The target, an HTH luxR-type domain-containing protein from Rhodobacterales: MLKADIDQLGVIANLLALYTAPPTPERPEGKVPLLYDFLTSRERDVLTALAKGMHNSEIAHELGITEVTVRMHTTGARKKMGATTRAQAIALALKRGLITV

The starting design, a 71-residue minibinder: SRTRRLIRDAIKYAEAGDKKGLIRTLESLDDVLENSDMDAAFNAFYQLSVALDAGDPDGIRTAVNKLKALL

Predicted starting complex, target first:
Amino acid sequence: MLKADIDQLGVIANLLALYTAPPTPERPEGKVPLLYDFLTSRERDVLTALAKGMHNSEIAHELGITEVTVRMHTTGARKKMGATTRAQAIALALKRGLITV
Amino acid sequence: SRTRRLIRDAIKYAEAGDKKGLIRTLESLDDVLENSDMDAAFNAFYQLSVALDAGDPDGIRTAVNKLKALL
Repeated sequence: MLKADIDQLGVIANLLALYTAPPTPERPEGKVPLLYDFLTSRERDVLTALAKGMHNSEIAHELGITEVTVRMHTTGARKKMGATTRAQAIALALKRGLITV
Repeated sequence: SRTRRLIRDAIKYAEAGDKKGLIRTLESLDDVLENSDMDAAFNAFYQLSVALDAGDPDGIRTAVNKLKALL
């Protein structure tokens, strides 16, 4: 398996979750987009850290990634959940049990 | 469009092996991320950012090829 294929596993997993996971009662509401994706583990890690009040630079240092990539994980999670703000994405993730603090 | 300009910049810097140029291109996505209707472009840049952090030249190539396909 090529390294490019490993980087694609996150995209494939999100697509498979769309097709295989049943919607929960709280997820099929009109505010959630049709793509009911599971967050990647990194996306959950970043949202959890944000929910604990960490700044992007602290998250980047703790996870060993750049701040740009922290923002990409945050935006990716926000788009998947149909949230318009970072705060809304965190609130939805907590409500749905996708992250805990 | 601004999205297409950023795609062309990323391709240019990747082919030149210019990691700093790629990082600057990714950093300038803040406005595009908030206003982009092109999920494919965002996903390709997202994949590129992850590959750069990992030092993964095959992952960079794959992400750049996806960006090229959007032009």

The site was a mostly helical patch running from the target's Ile65 to Lys79, together with nearby Glu43. The binder faced it with its second and third helices. Binder Leu29, Leu33, Phe42 and Tyr46 gathered around the target's Met72, while binder Ser49 and Asp53 hydrogen-bonded to the target's Thr69.

All structures and outcomes here came from computational prediction, and none was measured in an assay. Each design made a replacement in the template, meaning the best binder up to that point, and was compared with it.

## Design 1: A40D

The binder's Ala40, in helix 3, had no stable contact with the target. Introducing A40D was predicted to improve binding. The aspartate made no lasting contact either, so the interface did not explain the gain. A40D was carried forward into the template.

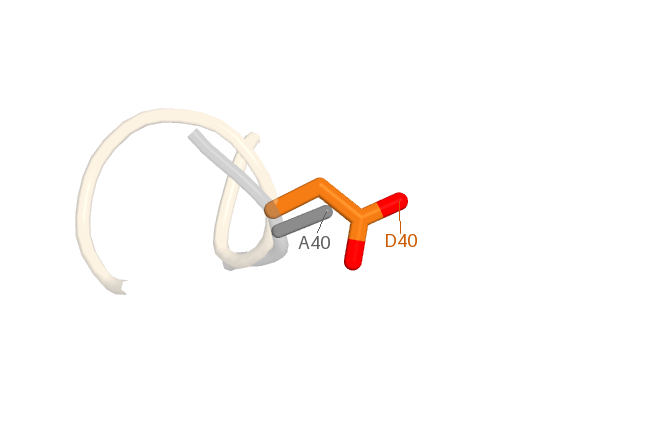
A40D, with the old side chain gray and the new one orange; target residues are blue in the close-ups, though none lies near enough to appear here. Dashes in these pictures mark polar contacts in a single prediction; a bond that most other predictions lack is treated as absent in the text.

## Design 2: E34Y

The binder's Glu34, in helix 2, lay against the target's Thr75 and hydrogen-bonded through its backbone to Lys79. The E34Y variant was predicted to associate far less readily than the template. No reliable bound arrangement emerged. A rigid ring may have been a poor substitute for a flexible acid near the target's basic Arg78 and Lys79.

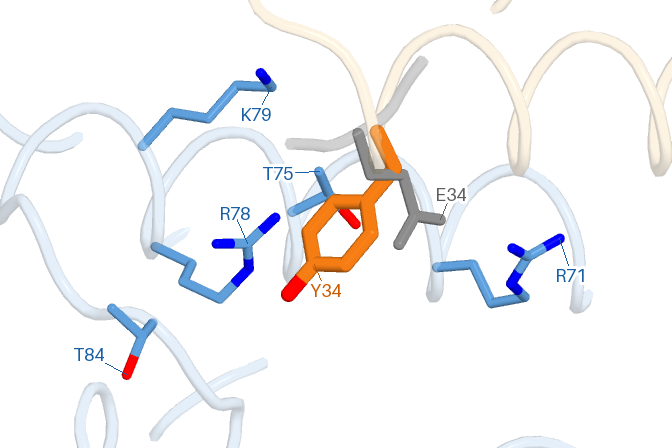
E34Y laid onto the template's pose, with target Arg71, Thr75, Arg78, Lys79 and Thr84.

## Design 3: N35L

Asn35, in a binder loop, only grazed the target's Lys79. The predicted affinity conferred by N35L trailed that of the template. Leucine found no steady partner, the binder shifted, and its Leu29 came off the target's Met72. A hydrophobic side chain probably had little to offer at this polar edge.

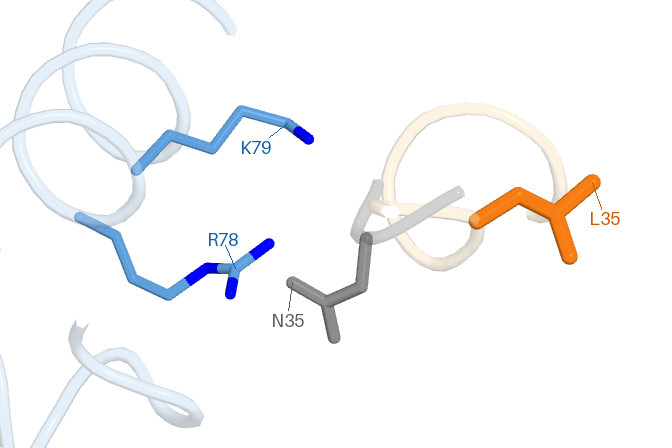
N35L beside target Arg78 and Lys79.

## Design 4: S49N

The binder's Ser49, in helix 3, hydrogen-bonded to the target's Thr69 through both side chain and backbone. The binder bearing S49N was expected to engage the target far less tightly than the template did. It could not be placed with confidence. Asparagine can also form hydrogen bonds, but it may have been too long for so close an approach.

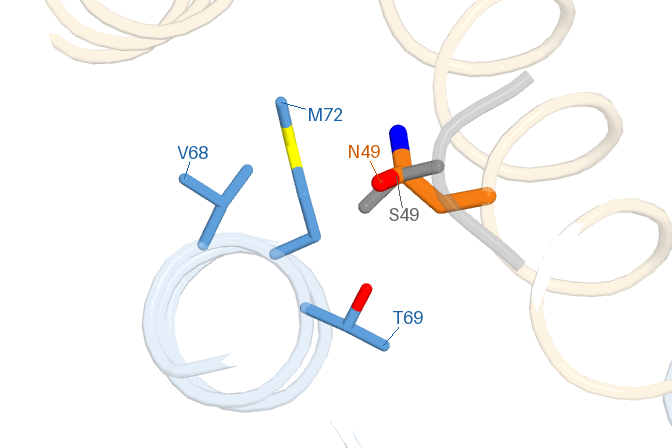
S49N laid onto the template's pose, with target Val68, Thr69 and Met72.

## Design 5: E34S

This replacement put a small polar residue in place of binder Glu34, the neighbor of the target's Thr75 and Lys79. Here E34S sharply lowered predicted binding. The complex had no dependable geometry. Since serine fared as poorly as tyrosine, excess bulk could not be the whole explanation, and glutamate's reach or charge probably mattered.

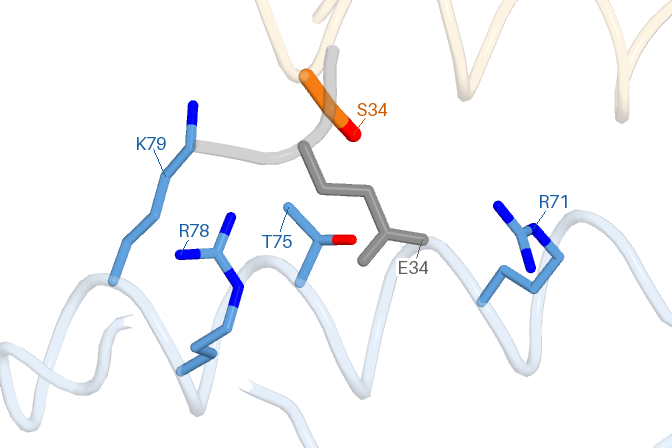
E34S with target Arg71, Thr75, Arg78 and Lys79.

## Design 6: E34T

Threonine, short and branched, next replaced binder Glu34 where it met the target's Thr75 and Lys79. With E34T introduced, binding was predicted to weaken, though less severely than with tyrosine or serine. Thr34 held no stable contact, and the backbone bond from binder Ser49 to target Thr69 disappeared. All the substitutes lacked glutamate's long, acidic side chain, which may have helped position the end of helix 2.

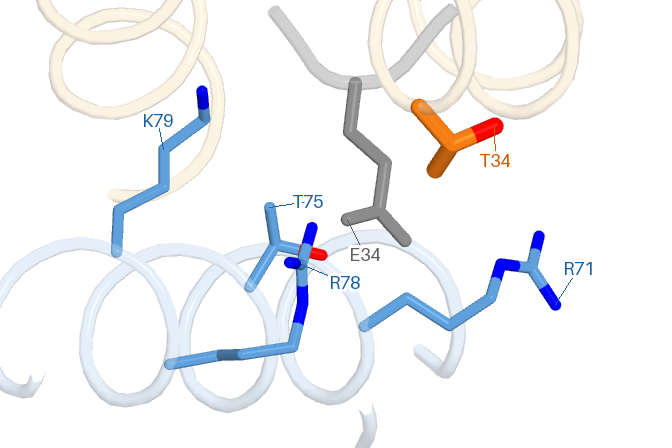
E34T with target Arg71, Thr75, Arg78 and Lys79.

## Design 7: N35D

Binder Asn35, in light contact with the target's Lys79, was exchanged for an acid of similar shape. The N35D variant was computed to associate less readily than the template. Despite the lysine nearby, aspartate formed no persistent contact. Taken with the leucine result, this suggested a preference for the neutral amide, which can donate hydrogen bonds as well as accept them.

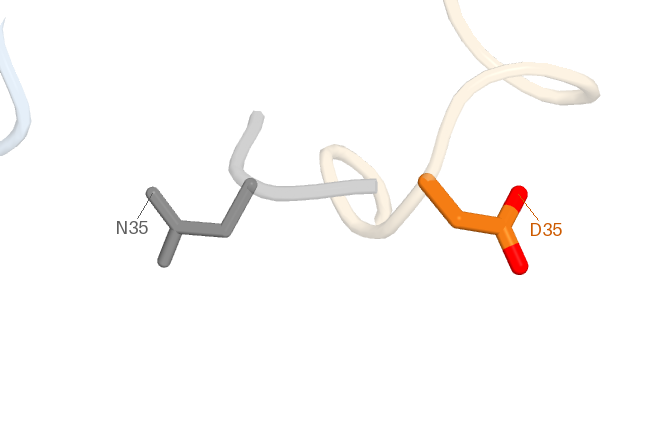
N35D with the template laid onto the new pose and no target residue near enough to draw.

## Design 8: E27L

The binder's Glu27, in helix 2, rested on the target's Val68. The modelled affinity conferred by E27L fell far short of the template's. The prediction settled on no trustworthy pose. Leucine might seem a natural partner for valine, but the replacement also removed a negative charge near the target's Arg71, which may have counted for more.

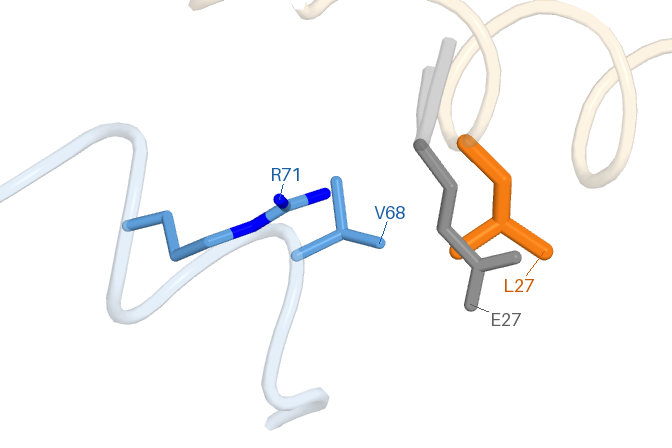
E27L beside target Val68 and Arg71.

## Design 9: L26Q

Leu26, also in the binder's helix 2, packed against the target's Val68. The binder bearing L26Q was predicted to engage the target much less tightly than the template did. Its position on the target was uncertain. Burying an amide against a hydrocarbon side chain costs hydrogen bonds to water, so this spot probably needed to stay hydrophobic.

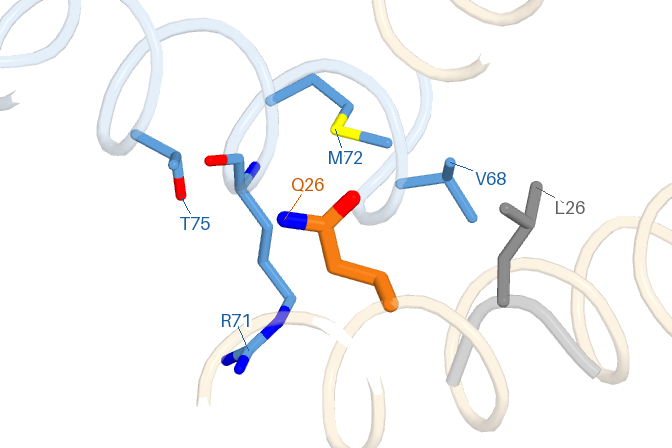
L26Q with target Val68, Arg71, Met72 and Thr75.

## Design 10: D39G

The binder's Asp39, in helix 3, formed a salt bridge with the target's Lys79. Here D39G greatly lowered computed binding. Glycine made no stable contact, and binder Ser49 lost its backbone bond to target Thr69. The missing charge pair was the likely cause, although glycine could also have loosened the helix.

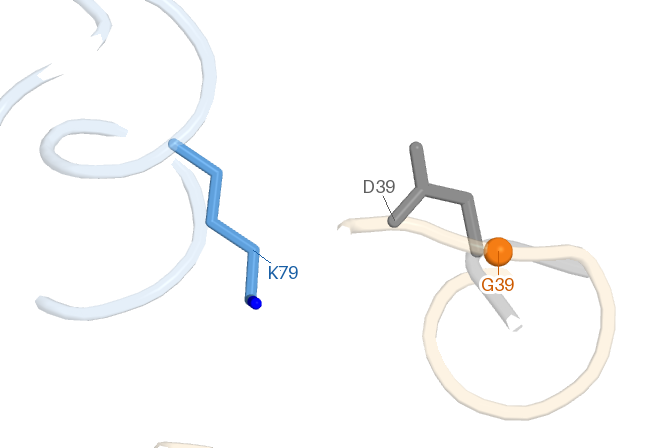
D39G beside target Lys79.

## Design 11: Y46K

The binder's Tyr46, in helix 3, hydrogen-bonded to the target's Glu43 and His73 and packed against Met72, His73 and Gly76. Introducing Y46K was predicted to weaken binding greatly.

Lysine formed a salt bridge with Glu43 and still touched Met72 and His73, but it lost the His73 hydrogen bond and the Gly76 contact, and it brought a positive charge close to the target's Lys80. The binder shifted, and its Leu29 left Met72. The new charge pair apparently could not make up for the tyrosine's fit.

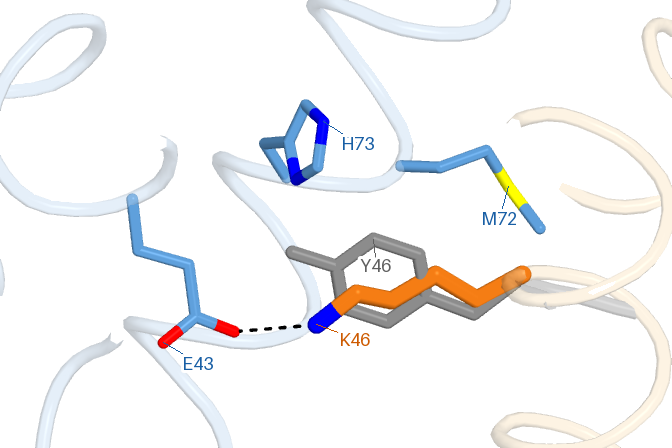
Y46K with the template laid onto the new pose, showing target Glu43, Met72 and His73.

## Design 12: S49Y

Binder Ser49, hydrogen-bonded to the target's Thr69, was replaced with an aromatic residue. The S49Y variant was expected to associate far less readily than the template. No convincing complex was obtained. Tyrosine kept a hydroxyl but on a much larger frame, so, like asparagine, it probably crowded a gap suited to serine.

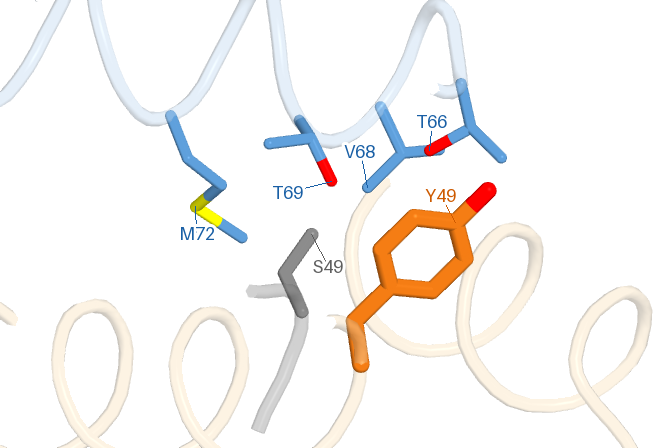
S49Y laid onto the template's pose, with target Thr66, Val68, Thr69 and Met72.

## Design 13: D30Y

The binder's Asp30, in helix 2, had paired with the target's Arg71 in the starting design but had no steady contact in the template. The predicted affinity conferred by D30Y exceeded that of the template.

Tyrosine packed against the target's Arg71 and Met72 and hydrogen-bonded to Thr75. Binder Ser36 gained a backbone bond to target Lys79, while binder Leu29 lost touch with Met72. The ring probably helped by covering nonpolar surface while placing its hydroxyl at a polar partner. The template now carried A40D+D30Y.

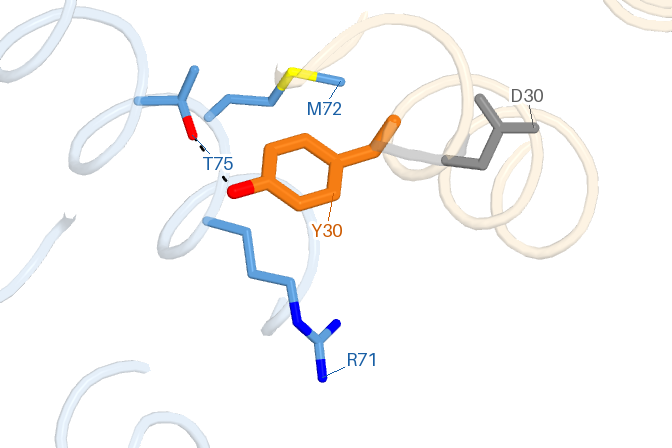
D30Y with the preceding template laid onto the new pose, showing target Arg71, Met72 and Thr75.

## Design 14: I23M

The binder's Ile23, in helix 2, just brushed the target's Thr66. The binder bearing I23M was predicted to engage the target about as tightly as the template did. Methionine made fuller contact with Thr66, and binder Asn35 gained a hydrogen bond to target Arg78, but binder Ser49 lost its backbone bond to Thr69. These changes may have offset each other, and the template kept Ile23.

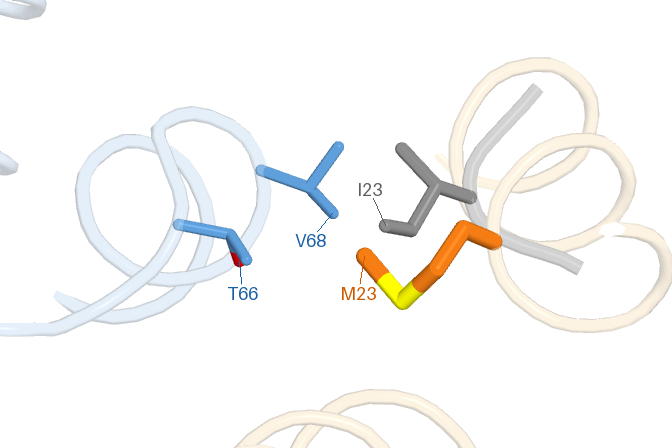
I23M beside target Thr66 and Val68.

## Design 15: E27R

This replacement reversed the charge of binder Glu27, which lay on the target's Val68. Here E27R lowered predicted binding by a wide margin. Arginine still packed against Val68, although the backbone bond from binder Ser49 to target Thr69 was lost. Both leucine and arginine removed the acid near the target's Arg71, suggesting that its charge helped even without a steady salt bridge.

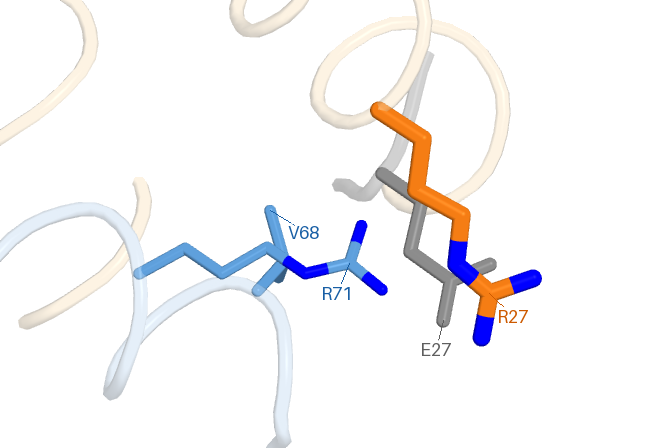
E27R beside target Val68 and Arg71.

## Design 16: F45S

The binder's Phe45, in helix 3, had only glancing contact with the target's Met72. With F45S introduced, binding was predicted to improve greatly. Serine touched Met72 just as lightly, and binder Asn35 gained a hydrogen bond to target Arg78. That bond had also appeared with I23M without a net benefit, so the contacts did not explain so large a gain. Removing the ring may have let its neighbors settle better. F45S joined the template.

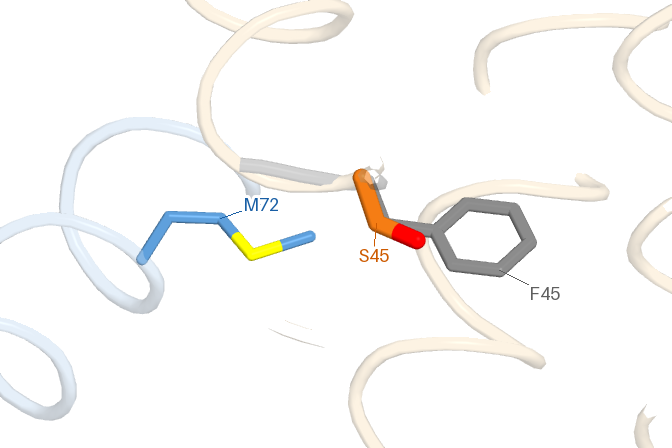
F45S beside target Met72.

## Design 17: Y46F

This replacement removed only the hydroxyl of binder Tyr46, which hydrogen-bonded to the target's Glu43 and His73 while its ring lay on Met72, His73 and Gly76. The Y46F variant was computed to associate far less readily than the template.

Phenylalanine stayed on Met72 and His73 but lost the hydrogen bonds and the Gly76 contact. Binder Phe42 came away from target Gly76 and Lys79, and binder Ser49 lost its backbone bond to Thr69, although binder Ile23 now packed against Thr66. Together with Y46K, this suggested that the position needed both ring and hydroxyl.

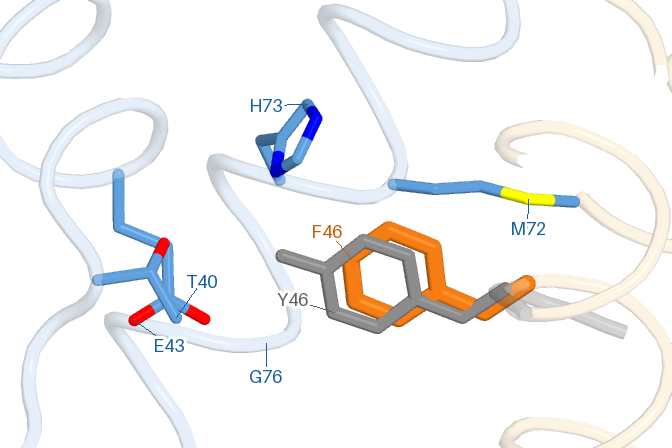
Y46F with target Thr40, Glu43, Met72, His73 and Gly76.

## The best design and what the target wanted

The best design carried A40D+D30Y+F45S: SRTRRLIRDAIKYAEAGDKKGLIRTLESLYDVLENSDMDDAFNASYQLSVALDAGDPDGIRTAVNKLKALL

Its interface was modelled with confidence, and it was predicted to bind far better than the starting design.

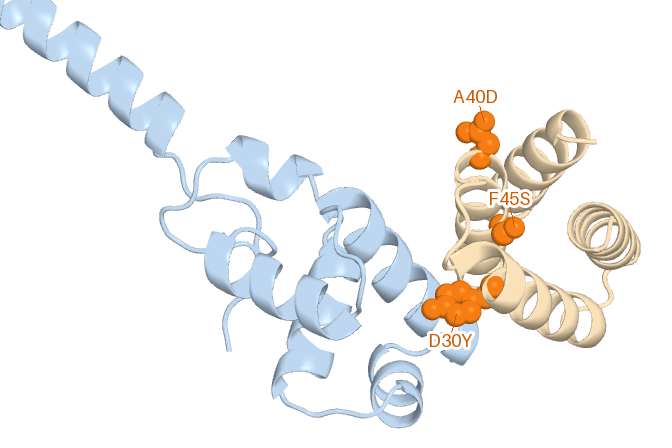
The whole final complex, with the target pale blue, the binder pale orange and the side chains that differ from the start as orange spheres.

At the center, the predictions favored aromatic binder residues around the target's Met72. Tyr30 and Tyr46 each combined ring packing with hydrogen bonding, the first to target Thr75 and the second to Glu43 and His73. Binder Phe42 also covered this patch, though it was never varied.

Toward one end, they favored hydrophobic Leu26 and acidic Glu27 on the binder against target Val68, and a small Ser49 against Thr69. Binder Asp53, also untested, bonded to target Thr66 and Thr69. At the other end, the target's basic Arg78 and Lys79 were best met by the binder's acidic Glu34 and Asp39 and neutral Asn35. Binder Asp40 and Ser45 were also favored, for reasons the contacts left unclear.

The predictions argued against enlarging binder Ser49, making Leu26 polar, giving up the ring or hydroxyl of Tyr46, swapping Asn35 for leucine or aspartate, and removing the acids at binder positions 27, 34 and 39.